# Substitutions in a minibinder against UPF0225 protein Thivi_0852

The target was the bacterial UPF0225 protein Thivi_0852.

Target sequence: MTRQSSTACPCGSGQSYEACCGPFLAGATLPPTAESLMRSRYSAFVRNDVEYLRATWHPATCPRDLAPDASTRWIGLKILSTEAGGPNDGQGSVEFVARYKVQGRAHRLRERSRFVRDEGQWRYLDGELAV

Starting binder sequence: QLEFSEEELEEYAKILYKILTMFGGRRNYKLFVRDYFEDHGRDVSKEDYERIEALIKELIERQ

Folding the sequences together gives this model.
């Protein structure tokens, strides 16, 4: 109903959802870079799209108990840096801050996420919290 | 200083575990738990931190 959920991409790129993460979540095309995958996975967290999260998770690290989460509301993403992860790379990392609310309190999570590209498809491998 | 009931400790552990699972920070879960409360200046007792951490550890080990 609101323009915000169907207009601006939750990943904070400044583009509309339909021009940014939407095609990736719909399965129309694959994210070409680690950063684009990270942005699309963040949008999937906002939308509770567990199937997309599972499909883009490396099978060796994908949690067996991945499920929708009603207790966390994601409210912002900022990409701080990337290392490798370009269209022709086999691996890369993305450092970001994600902001979220739990029980009415705003929190932030800063992580450097690692991504690997397997048969042309970027997948989330794992991450480490940063200060 | 905050003192949580066992029910509250279990609730926090479940919430924080889900966030950790989605972003893969399981190796550093103790730091994450401390930062979660300290970011708002919440003075949580050592016993309550240790209980939350132990509960999260159990959830991680079920994988």

None of these binders was made or assayed, and all structures and effects on binding are computational predictions.

## Y17→E/R62→E

The first variant placed glutamate at two binder positions: Y17, in the first helix, which lay against target D65 and hydrogen-bonded to it, and R62, in the third, whose backbone bonded to target R64. It scored below the starting design, which remained the incumbent. Neither glutamate held a contact, and binder Q63 lost its bonds to target R64. Added negative charge probably suited the neighborhood of an aspartate poorly.

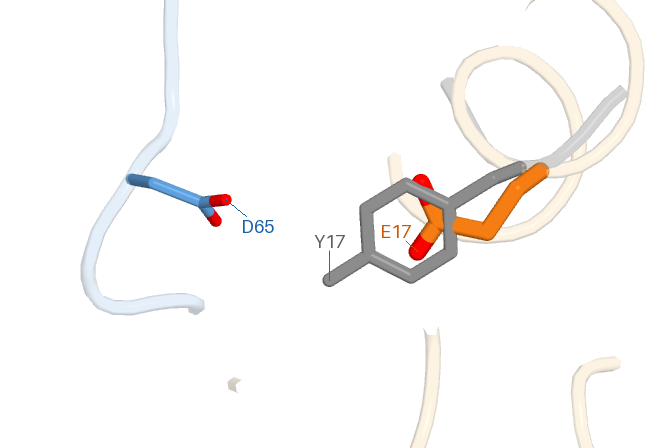
Y17→E beside target D65, with the old side chain in gray, the new one in orange and the target in blue. The close-ups each come from a single predicted structure, whose polar contacts are dashed; the text goes by what most predictions agree on, which may be fewer bonds.

## M22→I/F32→I

Isoleucine replaced both binder M22, which rested on target F45 and D69, and binder F32, which reached target L109 and L129 from the second helix. The pair was computed to be strongly unfavorable. No reliable bound arrangement emerged, so contacts could not explain the result, although β-branched side chains can fit awkwardly in helices.

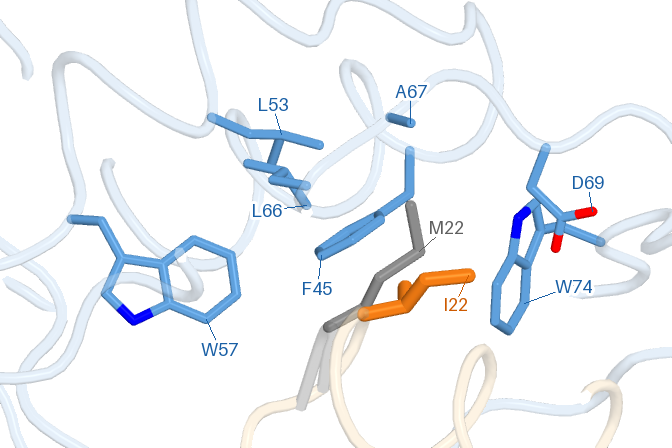
M22→I among target residues including F45, W57, L66 and D69.

## G25→L/Y36→F

Binder G25, in the loop after the first helix, only grazed target E111 and G127, while Y36, in the second helix, lay against target V102 and H107. With leucine and phenylalanine in their respective places, the variant scored far above the starting design and became the incumbent.

L25 spread across target L109, E111, G127, E128 and L129, and F36 added target Y100 to the tyrosine's contacts. Elsewhere, binder Y12 engaged target Q103, and binder R42 moved away from the like charge of target R105. Burial of more nonpolar surface against the target's strands was the likely benefit, though the two contributions could not be separated.

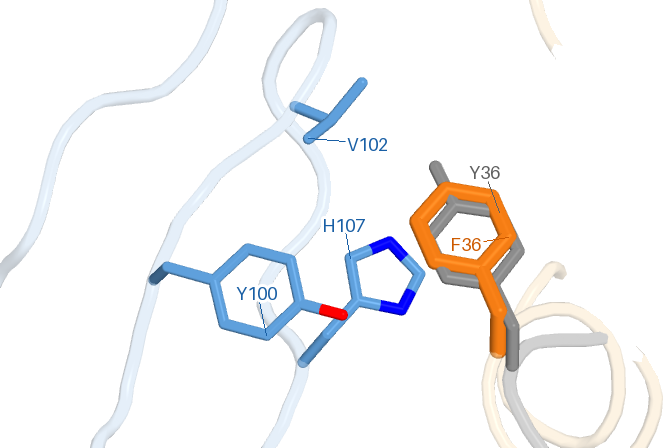
Y36→F with target Y100, V102 and H107.

## R27→V/F36→Y

Valine replaced R27, a binder loop residue that had no stable partner in the incumbent, and tyrosine returned in place of binder F36, which touched target Y100, V102 and H107. These substitutions were expected to reduce affinity. Y36 hydrogen-bonded to target H107 but no longer met V102. The site may prefer a ring without a hydroxyl, although the valine could also have contributed.

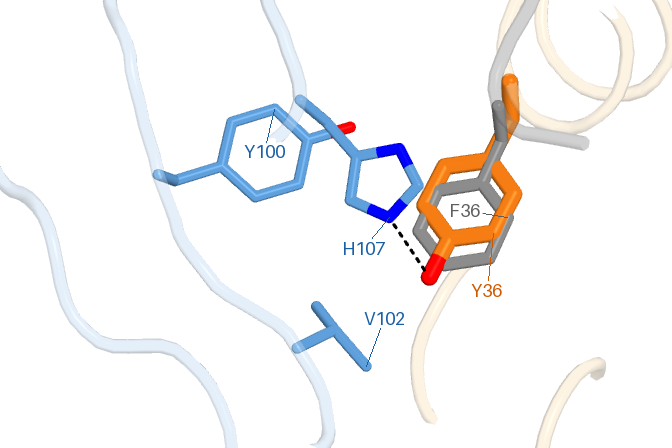
F36→Y with target Y100, V102 and H107.

## L25→F/L31→D

Binder L25, which covered target L109, E111 and G127 through L129, became phenylalanine, and binder L31, which leaned on target L129, became aspartate. The result scored below the incumbent. F25 retained only target L129, and D31 made no lasting contact. A rigid ring and a carboxylate were plausibly poor replacements for two leucines around this nonpolar side chain.

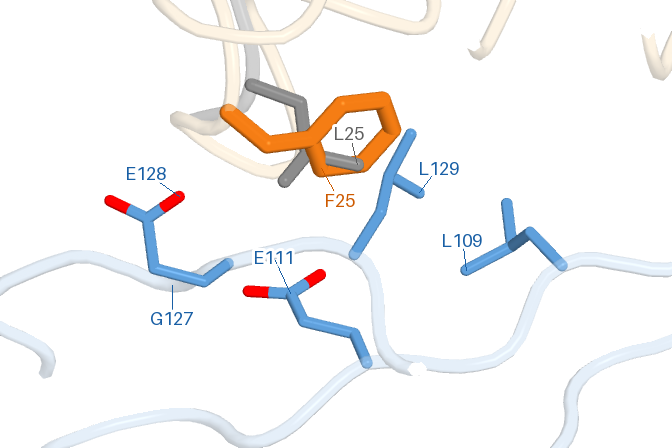
L25→F with target L109, E111 and G127 through L129.

## K18→R/R27→F

In the binder's first helix, K18 rested on target D69 and hydrogen-bonded to the backbone of target P68. Changing it to arginine, while the unengaged binder R27 became phenylalanine, was expected to hurt binding. R18 stayed on target D69 without the backbone bond, and F27 found no partner. Either the missing bond or an unused hydrophobic ring might account for the cost.

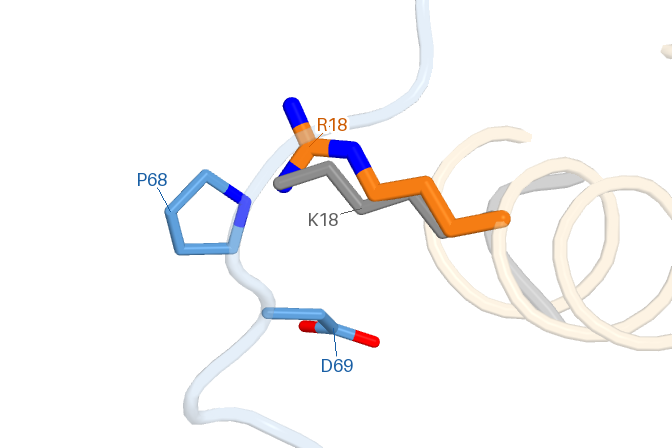
K18→R beside target P68 and D69.

## Y17→H/F23→Y

This variant put histidine at binder Y17, the partner of target D65, and tyrosine at binder F23, which sat among target F45, W74, F96, L109 and E111. It scored far below the incumbent. H17 scarcely reached target D65, whereas Y23 kept the hydrophobic contacts and a backbone hydrogen bond to target Y124. The penalty could have come from the lost bond at position 17, from burying a hydroxyl in a nonpolar pocket, or from both.

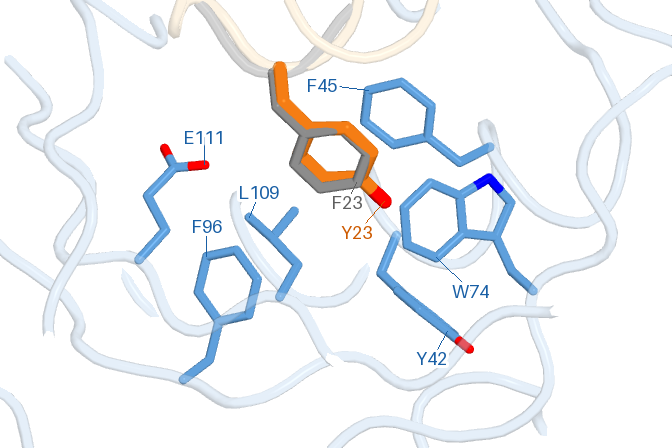
F23→Y among target residues including Y42, F45, W74 and F96.

## D39→Q/H40→E

At the end of the binder's second helix, D39 had no persistent contact, and H40 lay on target R105 and bonded to it through the backbone. Their replacement by glutamine and glutamate was computed to be favorable, and both were carried forward.

Q39 hydrogen-bonded to the backbone of target R108, while E40 formed a salt bridge with target R105 and a hydrogen bond with target H107. Long polar side chains appeared well suited to reaching this strand, but neither substitution was examined alone.

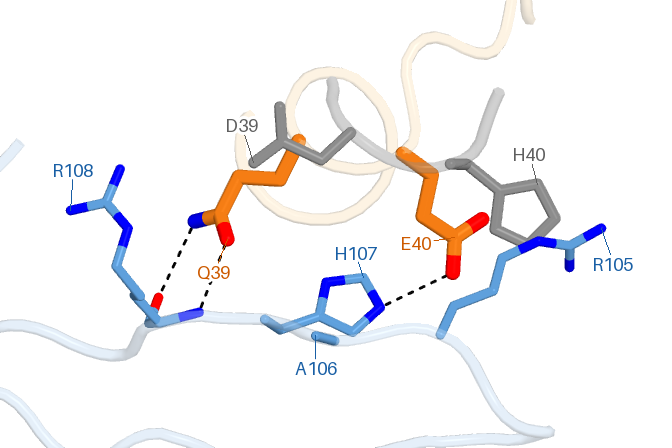
D39→Q/H40→E along target R105, A106, H107 and R108.

## N28→A/F32→S

Alanine replaced binder N28, which touched target L129 and bonded to its backbone, and serine replaced binder F32, which covered target L109 and L129. Affinity was expected to fall. Both smaller residues merely brushed target L129, suggesting that the variant gave up useful nonpolar cover as well as a hydrogen bond.

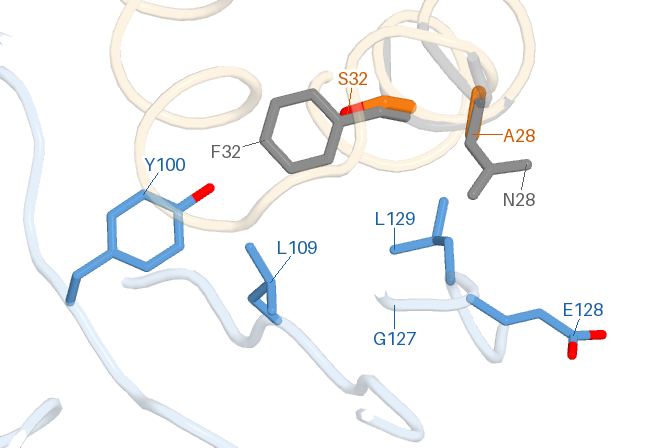
N28→A/F32→S near target residues including L109 and L129.

## F23→M/L25→M

Methionine was introduced at binder F23, in the pocket formed by target F45, W74, F96 and L109, and at binder L25, on the adjoining strands. The variant scored about level with the incumbent, which was retained. M23 reproduced the phenylalanine's contacts, and M25 kept those of the leucine except target E128. Flexible hydrophobic chains apparently served at both sites, so the pocket did not seem to require an aromatic ring.

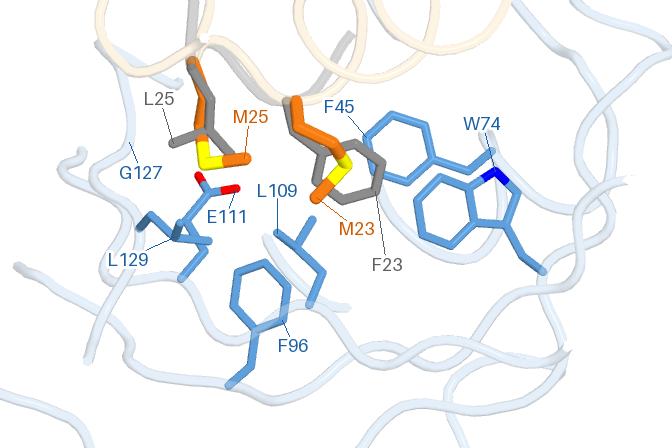
F23→M/L25→M with target residues including F45, W74, F96, L109 and L129.

## L25→P/F32→I

Binder L25 and F32, whose contacts both included target L109 and L129, became proline and isoleucine respectively. The combination was expected to reduce affinity greatly. I32 still reached both target leucines, but P25 had no stable contact, and binder N28 lost its bond to the backbone of target L129. Proline may have distorted the loop, although I32 had already appeared in a strongly unfavorable variant and could have shared the blame.

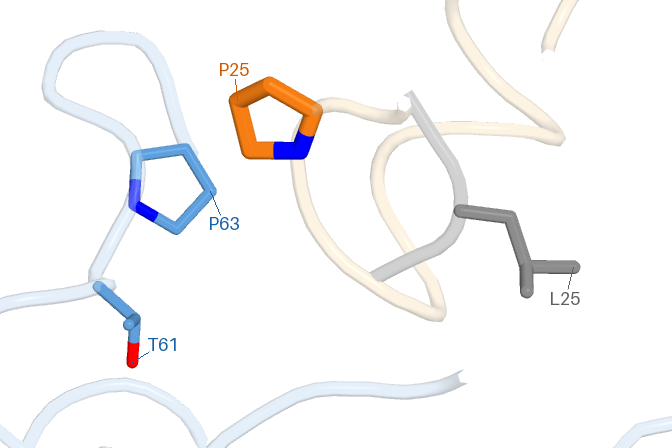
L25→P with target T61 and P63, the previous binder being superimposed on the new pose.

## L25→F/E40→R

Phenylalanine again replaced binder L25 on the target's strands, now together with arginine at binder E40, the salt-bridge partner of target R105. This pairing was computed to be unfavorable. F25 touched only target L109 and E111. R40 hydrogen-bonded to target Q103, H107 and the backbone of V102, but brought positive charge close to target R105. Repulsion was possible, and the ring's reduced coverage again suggested a poor fit at position 25.

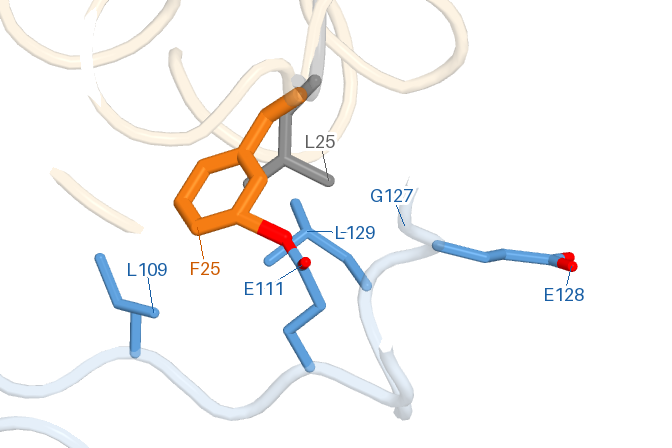
L25→F beside target L109, E111, G127, E128 and L129.

## L25→E/R26→D

The binder loop was made acidic at L25, which spanned the strand surface around target G127, and at R26, which then only skirted target P63 and D65. The variant scored below the incumbent. E25 retained target G127 alone, D26 had no settled partner, and binder F23 lost target F45. The carboxylates were probably unwelcome near target D65, E111 and E128, and the leucine's nonpolar surface was gone too.

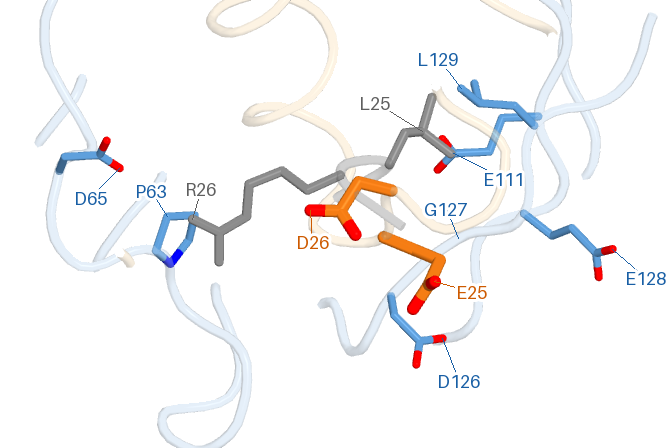
L25→E/R26→D with target residues including D65, E111, G127 and E128.

## L2→I/M22→G

Isoleucine replaced binder L2, which had no regular contact with the target, and glycine replaced binder M22, which lay on target F45. The substitutions were expected to enhance affinity, and this variant became the incumbent.

I2 remained unengaged, G22 lightly touched target R41, F45, W57 and L66, and binder E40 lost its salt bridge to target R105. These contacts did not explain the gain. Removing the methionine may have relieved crowding beside binder F23, but that change was never isolated.

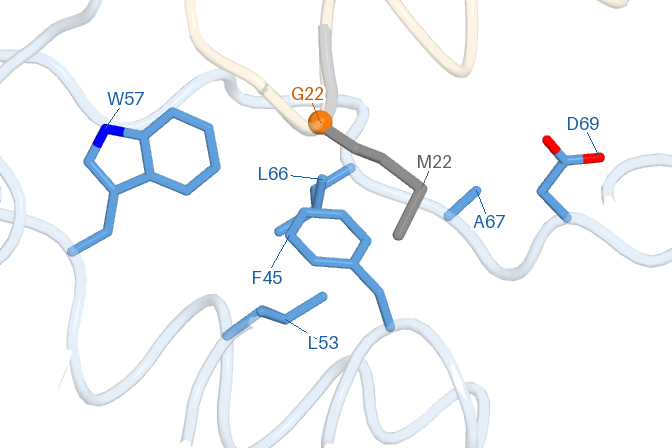
M22→G among target residues including F45, W57 and L66.

## D35→Q/E40→K

On the binder's second helix, D35 touched target V131, and E40 lay along target R105 and H107. Substituting glutamine and lysine, respectively, left predicted affinity essentially unchanged, and the incumbent stood. Q35 shifted to target L129, while K40 kept both of the glutamate's neighbors and bonded to the backbone of target A106. Tolerance of this charge reversal suggested that reach and hydrogen bonding mattered more than charge at position 40.

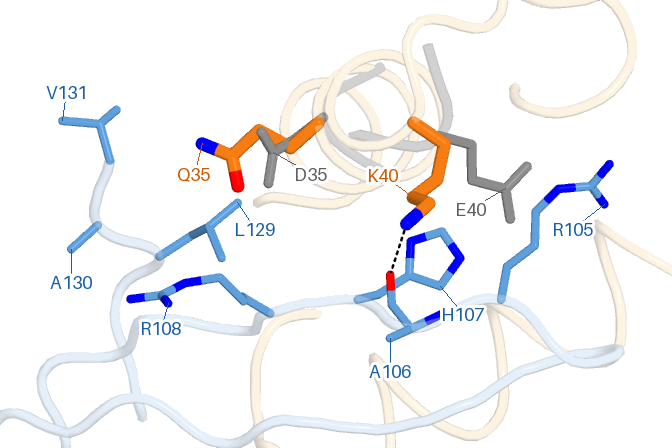
D35→Q/E40→K with target R105 through R108 and L129 through V131.

## N28→D/E40→Q

Binder N28, resting on target L129, became aspartate, and binder E40, against target R105 and H107, became glutamine. The exchange was computed to be roughly neutral and was not kept. D28 added a bond to the backbone of target L129, and Q40 preserved the glutamate's contacts. Swapping acid and amide largely conserves shape, which was probably sufficient at both sites.

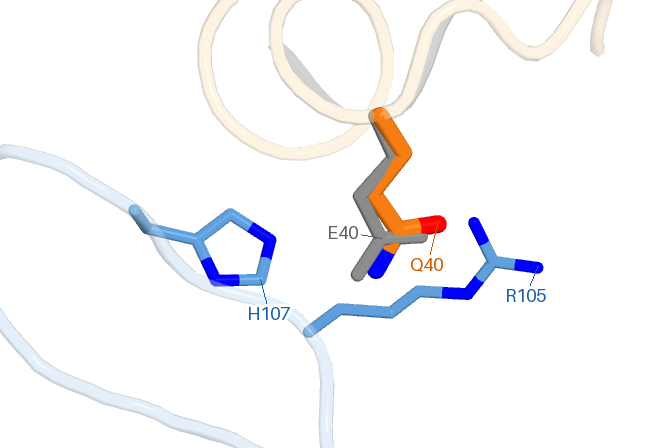
E40→Q beside target R105 and H107.

## G22→A/F23→W

Two adjacent binder residues were enlarged: G22, in faint contact with target F45 and its surroundings, to alanine, and F23, in the target's aromatic pocket, to tryptophan. The variant scored about the same as the incumbent and did not displace it. A22 met target F45, and W23 added target M38 to the existing pocket contacts, while binder K18 lost its bond to target P68. The pocket seemed to accept a larger ring without a net benefit.

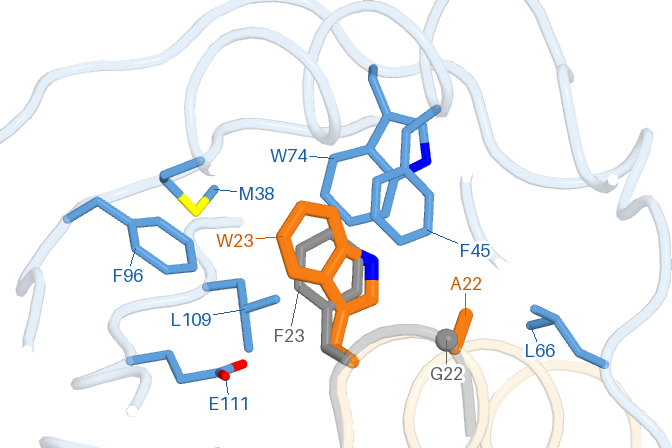
G22→A/F23→W among target residues including M38, F45, W74 and F96.

## The design carrying L2→I/M22→G/G25→L/Y36→F/D39→Q/H40→E

The best design overall was the incumbent established by L2→I/M22→G. It scored far above the starting binder, and its interface was predicted with confidence.

Final binder sequence: QIEFSEEELEEYAKILYKILTGFGLRRNYKLFVRDFFEQEGRDVSKEDYERIEALIKELIERQ

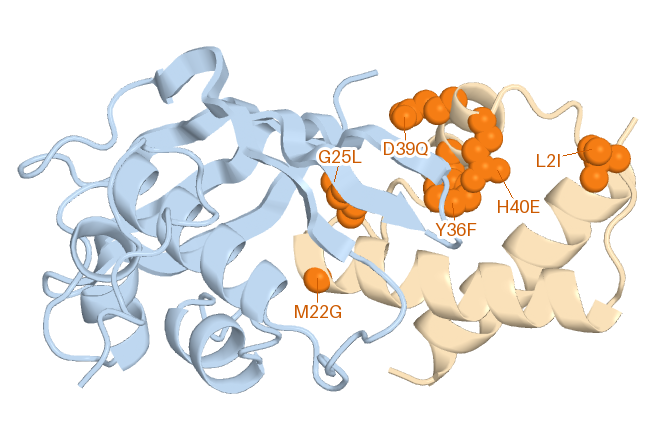
The whole final complex, with the target in pale blue, the binder in pale orange and the side chains that differ from the start as orange spheres.

The predictions favored a hydrophobic center built on binder positions 23, 25, 32 and 36. Position 23 filled the pocket of target F45, W74, F96 and L109, where phenylalanine, methionine and tryptophan all appeared acceptable. Position 25 suited leucine or methionine lying across the strands near target G127. Phenylalanine was favored at 32, over target L109 and L129, and at 36, against target Y100, V102 and H107. Binder I19 and L31 extended this surface, while position 22 needed no more than glycine or alanine.

Around that center, the predictions favored hydrogen bonds from binder Y17 to target D65, from binder K18 to the backbone of target P68, and from binder Q39 to the backbone of target R108. Binder position 40 accepted glutamate, glutamine or lysine, pointing to a long polar chain with no fixed requirement for charge.

Because substitutions came in pairs, individual liabilities remain inferences. The predictions nevertheless argued against acidic residues at binder positions 17, 25, 26 and 31, proline or phenylalanine at 25, tyrosine at 23 or 36, histidine at 17, isoleucine at 22, and isoleucine or serine at 32.